User: A methionine on one helix of an archaeal iron-sulfur flavoprotein lies amid the hydrophobic side chains of a 66-residue minibinder. I want to compare variants of that binder.

The flavoprotein target: MKAIGIVGSPRKNGNTDILVSRVLEGAREAGLDTSKYLLNEMKYSGCQACEYCKSHDHCRLDDDVTKLLEEMKEADAVVFGSPIYFSLFSGQFKLMEDRMYSLIDAAFVPRLRPGKKAIIVTSQADAEVENYARAADDFALALKMLGFEVADIIRMVDGITPDAVLAKGELLDMARSAGAALGGR

The starting binder: GEARKKDLERQIQDLAIMAYDLKKELSPEEYEKIQEDLAQQMVDAFKQLMEANGYNPKDFLNLVRR

Predicted structure:
Amino acid sequence: MKAIGIVGSPRKNGNTDILVSRVLEGAREAGLDTSKYLLNEMKYSGCQACEYCKSHDHCRLDDDVTKLLEEMKEADAVVFGSPIYFSLFSGQFKLMEDRMYSLIDAAFVPRLRPGKKAIIVTSQADAEVENYARAADDFALALKMLGFEVADIIRMVDGITPDAVLAKGELLDMARSAGAALGGR
Amino acid sequence: GEARKKDLERQIQDLAIMAYDLKKELSPEEYEKIQEDLAQQMVDAFKQLMEANGYNPKDFLNLVRR
């Protein structure tokens, strides 16, 4: 079994990266192979609205997100991580999210094998989890339409500094436990 | 409530499994004959799940396409 992690933060080793890494650590402890992808280190375009993927089984673009989309087809689980920037996911994450349009066909049938698991990870500076919950909730709904089982949504608040999560031991333990649960089928 | 949401999520998963299996088992011609009905069932289930989660079903295309 394989899990992949996707980090939409421009900060290497920041809150989002640490949380996604902790989920993947739990998955490794449960026996899954893992890979992590830092979107800010990748070269890719947003969706070009060409509709090529509605008459073919892949996106026309040949960039790093095209390769990532192929990795999603092979993975058993995907960990999606993004900070909340300007009330939404980061720009890096949103560009990748739009490319997931290639994972549903012209008849709205998902191209992915059904039953893949997803975990969503967000970090926000604001202390009130409800204030910006909508971004992850909307994405969770879209993932369910793509055939994912959304196993968890891990929401960090009070992310004032780049590594504030290191002081949140309970949250880190929850992230590790969520990853370990991916091995439970 | 929550029971309705879980039931709709299960329904979507069951439709996705059926479509995935039928696409493998049937000839392209045979699959084409049932594809429109499958698509309608998927779209209907997605819209019901949207409504159960407090979304307007009219926004369906905004959620699953550009």

Reply: That is target M145, which meets the binder's second and third helices. Every structure and binding outcome here is computed, and none is measured. Each round is compared with the parent, the best design so far.

User: What happens to affinity when R65T is introduced into the binder?

Reply: Predicted affinity holds about steady, so the parent stays. In the binder's tail, threonine still touches target Y101 but gives up the salt bridge to target E51. Binder R66 takes over that bridge, which may compensate. Binder K23 also loses its bridge to target D105.

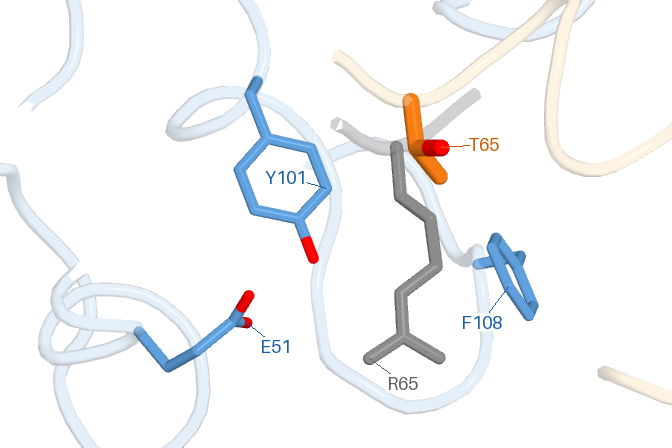
R65T beside target E51, Y101 and F108, with the old side chain gray, the new one orange and target residues blue. These views use one predicted model apiece and draw its polar contacts as dashes; the text goes by what most predictions agree on, which may be fewer bonds.

User: Would F46Y strengthen the binder's grip?

Reply: No, modelled binding stays roughly where it was, and the parent keeps F46. This helix 2 ring rests on target M145. Tyrosine adds packing against target I104 and F108 and hydrogen bonds to the F108 and M145 backbone. However, binder L61, L63 and V64 each lose a contact, perhaps cancelling the gain.

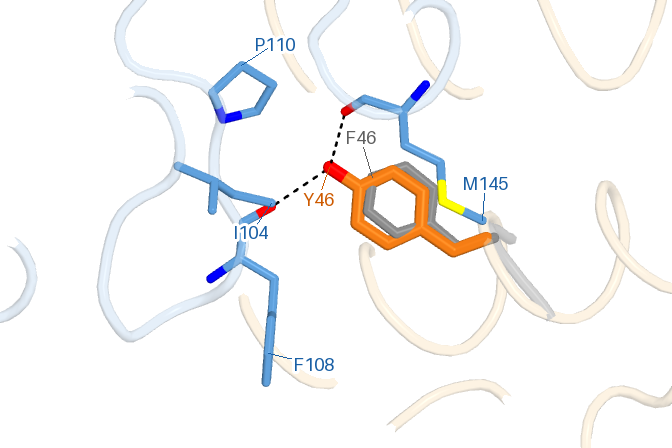
F46Y among target I104, F108, P110 and M145.

User: Sort Y55R into one of three bins: stronger binder, weaker binder, or no change.

Reply: A far stronger binder, by prediction, and it becomes the parent. In the loop after binder helix 2, tyrosine hydrogen-bonds to target D138 and leans on it and L141. Arginine makes a salt bridge with D138 and lies against target R134. The charge pairing plausibly outweighs repulsion between the arginines. Binder M42, F46 and N53 also gain contacts with target F108, I104 and L141, respectively.

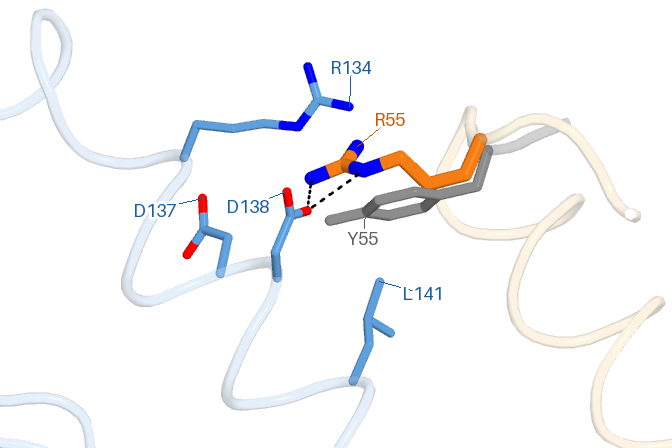
Y55R with target R134, D137, D138 and L141.

User: Does R66Y leave binding unchanged?

Reply: No, computed binding goes down, so R66 stays. At the binder's end, arginine touches target C47 and Y101 and hydrogen-bonds to the backbone of target D98. Tyrosine touches all three and makes its own hydrogen bond to D98, so the contacts don't explain the drop.

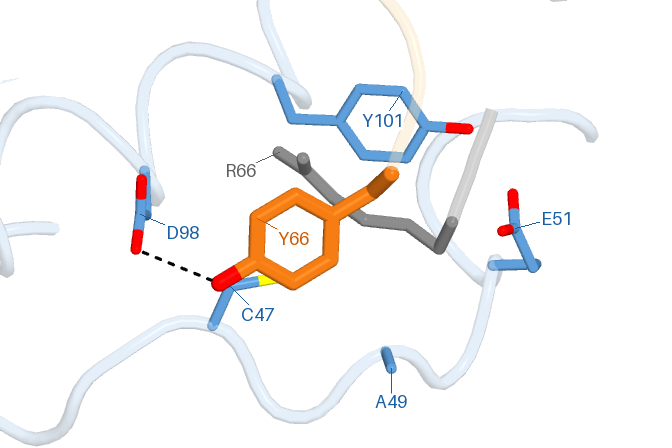
R66Y near target C47, D98 and Y101.

User: True or false: F46Y+R66E would cost the binder some of its binding.

Reply: True, a large loss is predicted, and neither is kept. Binder Y46 again bonds to the backbone of target F108 and M145, but leaves I104. Binder E66 finds no stable partner, and Q13 loses hydrogen bonds to target G115 and G147. Since F46Y is neutral in the earlier parent, suspicion falls on glutamate, possibly repelled by target E51 and D98, though it is not tested alone.

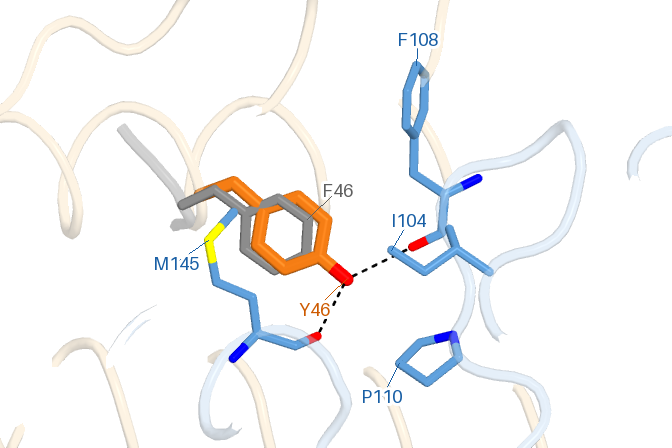
F46Y, one mutation of the pair, with target I104, F108, P110 and M145.

User: What happens to affinity with F46I+F60E?

Reply: Predicted affinity falls sharply, and the parent stands. Binder F46 covers target I104 and M145, while F60 reaches that methionine from helix 3. The variant cannot be placed reliably on the target, so its contacts are unknown. Removing both rings and bringing a charge to a hydrophobic patch is a plausible cause.

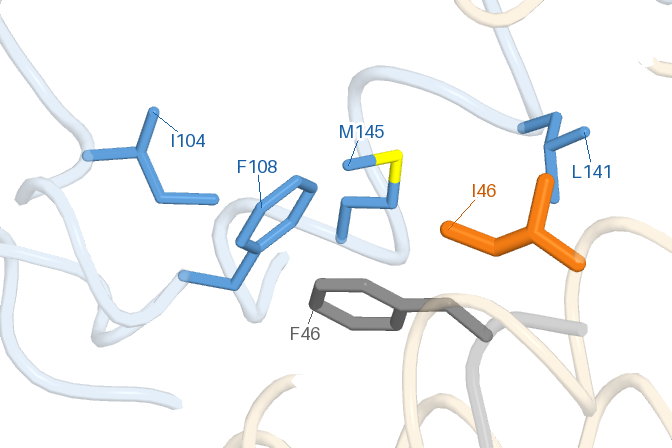
F46I with target I104, F108, L141 and M145.

User: Would Q13N tighten the grip?

Reply: No, it greatly weakens the modelled grip and is dropped. From binder helix 1, glutamine hydrogen-bonds to the backbone of target G115, G147 and F148. Asparagine offers the same amide on a chain one carbon shorter and only grazes target P114 and G115, suggesting that reach matters here.

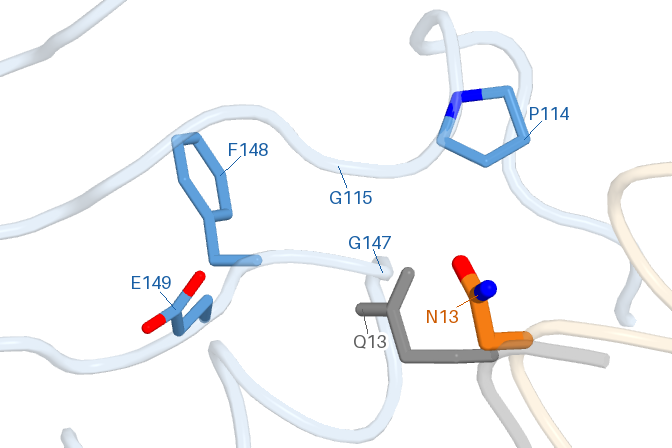
Q13N beside target P114, G115, G147 and F148.

User: Where does F46M belong: stronger, weaker, or no change?

Reply: Weaker, as computed, so the parent is unchanged. Methionine keeps the contact with target M145 but loses I104, and binder R55 stops packing against target R134. A flexible chain may fill this space less well than a ring.

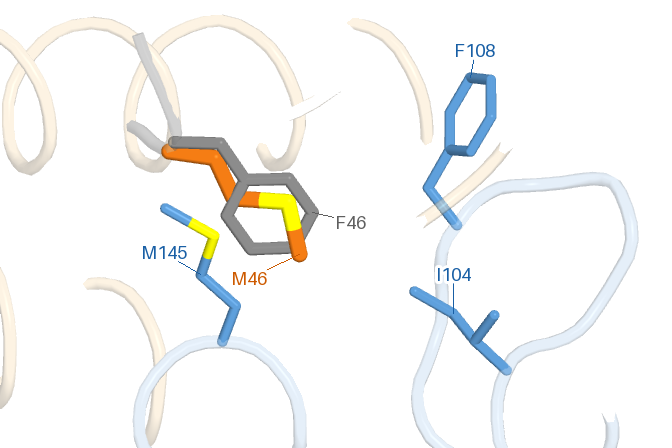
F46M facing target I104, F108 and M145.

User: Does F46I+F60M leave binding unchanged?

Reply: No, predicted binding goes far down, and the pair is set aside. Binder I46 keeps target M145 but loses I104, while M60 has no lasting contact where F60 meets M145. Binder Q13, M42 and N53 lose contacts too. Both replacements are hydrophobic, so size and shape seem to count, though their separate effects are unknown.

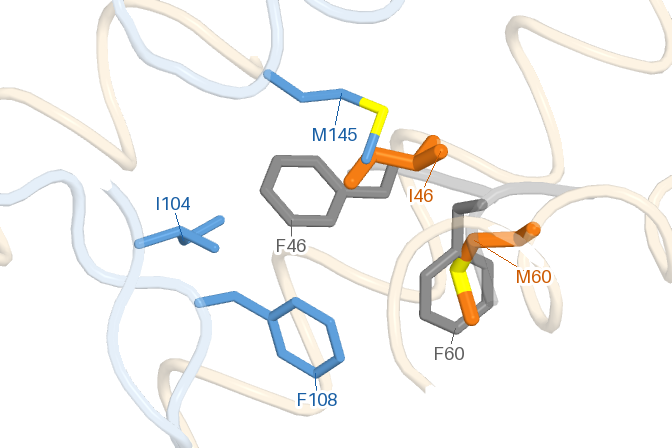
F46I+F60M around target I104, F108 and M145.

User: True or false: Q35M+R55P would cost some binding.

Reply: True, the expected loss is large, and neither carries forward. On binder helix 2, M35 keeps glutamine's contact with target A107 and adds A106. Binder P55 abandons target R134 and the D138 salt bridge, and binder Q13, F46 and R66 each lose a contact. Proline removes the charge and may reshape the loop, making it the likelier cause, but it is not isolated.

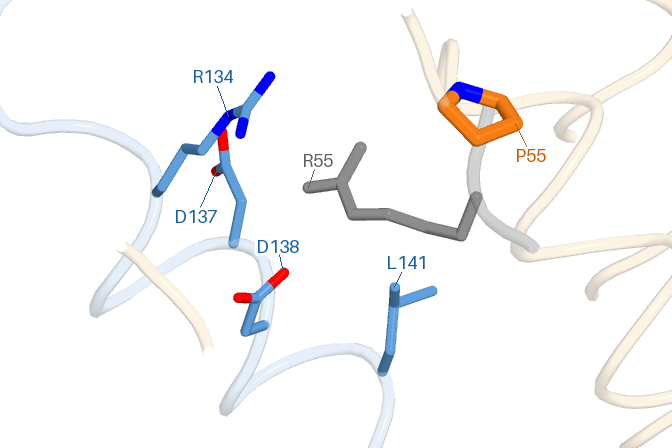
R55P with target R134, D137, D138 and L141.

User: What happens to affinity when E9D+F46M is introduced?

Reply: Computed affinity holds roughly steady, and the parent remains. On binder helix 1, aspartate preserves glutamate's packing and salt bridge with target K144. Binder M46 keeps target M145 and trades I104 for L141, while M50, N53 and R66 lose contacts. Because F46M alone is predicted weaker, E9D may compensate, but the contacts don't show how.

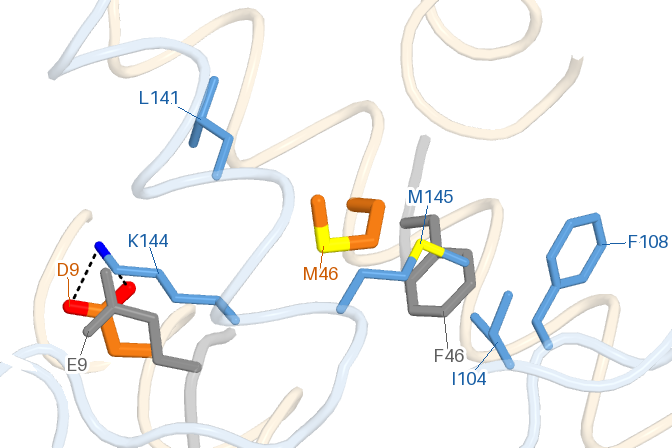
E9D+F46M with target I104, F108, L141, K144 and M145.

User: Would K23R+F46S strengthen the hold on the target?

Reply: No, the predicted hold is much weaker, so both are discarded. On binder helix 1, R23 keeps lysine's salt bridge to target D105 and avoids its close approach to the positive target R111. Binder S46 touches target M145 but not I104, and binder A16 and M42 lose packing. Replacing a ring with small, polar serine is probably the costly half, although neither is tested alone.

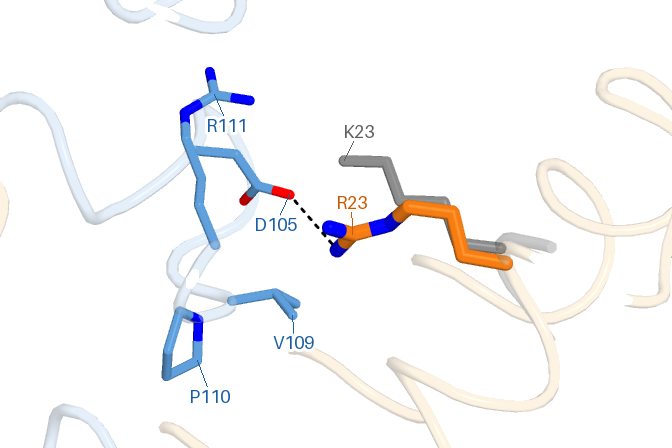
K23R near target D105, V109, P110 and R111.

User: Which bin takes R66P: stronger, weaker, or no change?

Reply: No real change is predicted, and the parent keeps R66. Proline still meets target C47 and Y101 but cannot donate the hydrogen bond to the D98 backbone. New packing by binder M42, L49 and V64 on target P110, K144 and A142, respectively, may make up for that.

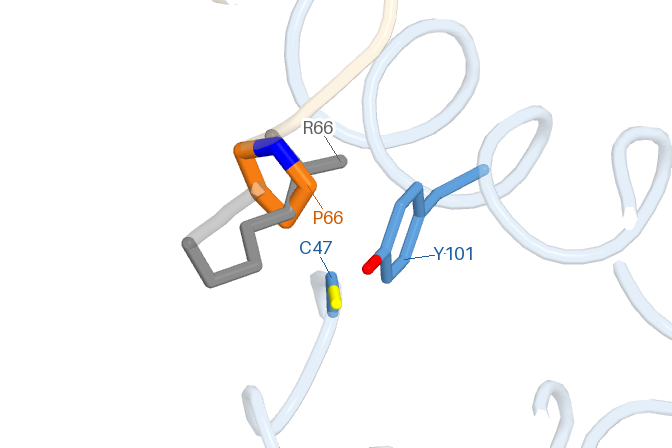
R66P by target C47 and Y101, with the old binder laid onto the new pose.

User: Does Q35K+M42R leave binding unchanged?

Reply: No, modelled binding goes up, and this helix 2 pair joins the parent. Binder K35 exchanges a contact with target A107 for a salt bridge to D105 and packing on V109. Where binder M42 touches target F108, arginine lies along P110 and M145 and hydrogen-bonds to the K144 and M145 backbone. Carbonyls near a helix end generally suit a positive donor, but either mutation could supply the gain. Binder Q13, A16 and A19 each give up a contact.

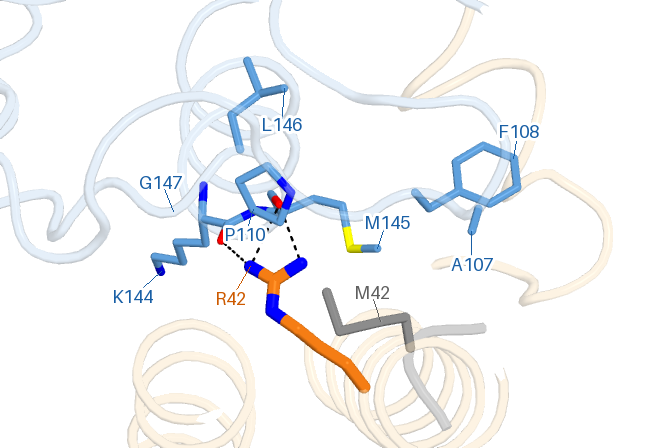
M42R among target F108, P110, K144 and M145.

User: True or false: Q13M+A19L would cost the binder some binding.

Reply: False; it gains predicted binding and becomes the parent. Binder Q13 is by now bonded only to the backbone of target G147. Methionine trades that for packing against target P114, G115 and E149, consistent with reach mattering more than the amide. Further along helix 1, leucine reaches target V109, which alanine no longer holds, and binder R42 adds a backbone bond to target F108. The credit belongs to the pair.

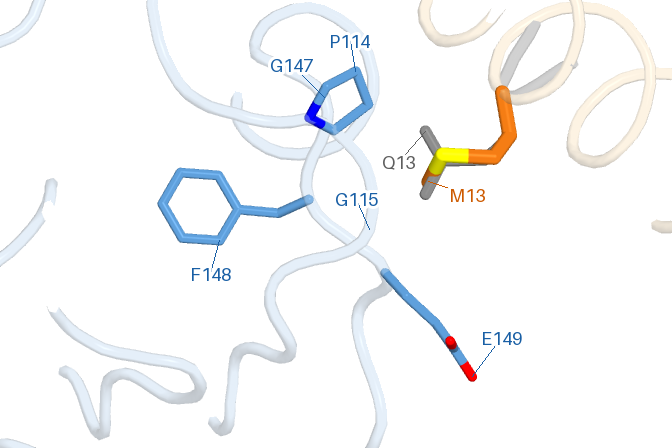
Q13M beside target P114, G115, G147 and E149.

User: What happens to affinity with Y31M+F60S?

Reply: It falls steeply in the prediction, so the parent stays. Binder Y31 only brushes target V109, whereas binder F60 sits against target F108 and M145. Neither replacement holds a steady contact. Losing the F60 ring seems the larger problem, though a role for Y31 cannot be excluded.

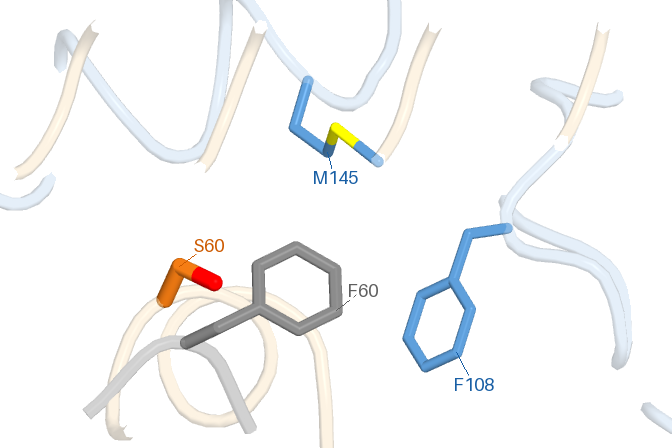
F60S opposite target F108 and M145.

User: Which design ranks best overall?

Reply: The one carrying Q13M+A19L+Q35K+M42R+Y55R. It is predicted to bind far better than the start, with a confidently modelled interface.

Its sequence: GEARKKDLERQIMDLAIMLYDLKKELSPEEYEKIKEDLAQQRVDAFKQLMEANGRNPKDFLNLVRR

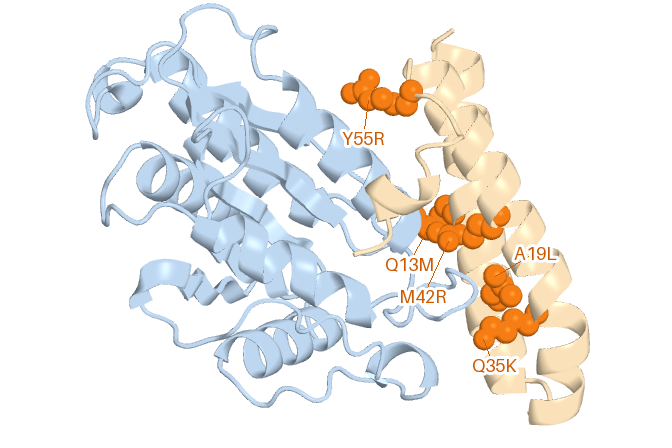
The whole final complex, target pale blue and binder pale orange, with side chains that differ from the start as orange spheres.

User: What does this target want from a binder?

Reply: The predictions favor a hydrophobic core over target F108, L141 and M145, built from binder F46 and F60 and supported by V43, L49, L61, L63 and V64. Around it they favor complementary charges, most clearly binder R55 against target D138, with K35 against target D105 and an acid at position 9 against target K144. Binder R42 supplies backbone hydrogen bonds, while long hydrophobic side chains at 13 and 19 reach target P114 and V109. The evidence for 35, 42, 13 and 19 rests on paired mutations.

The predictions disfavor shortening binder position 13 to asparagine and putting tyrosine at 66. Combinations that remove F60, or place isoleucine or serine at 46, proline at 55 or glutamate at 66, all fare much worse. Methionine at 46 depends on context, while tyrosine there, threonine at 65 and proline at 66 are each tolerated without a predicted gain.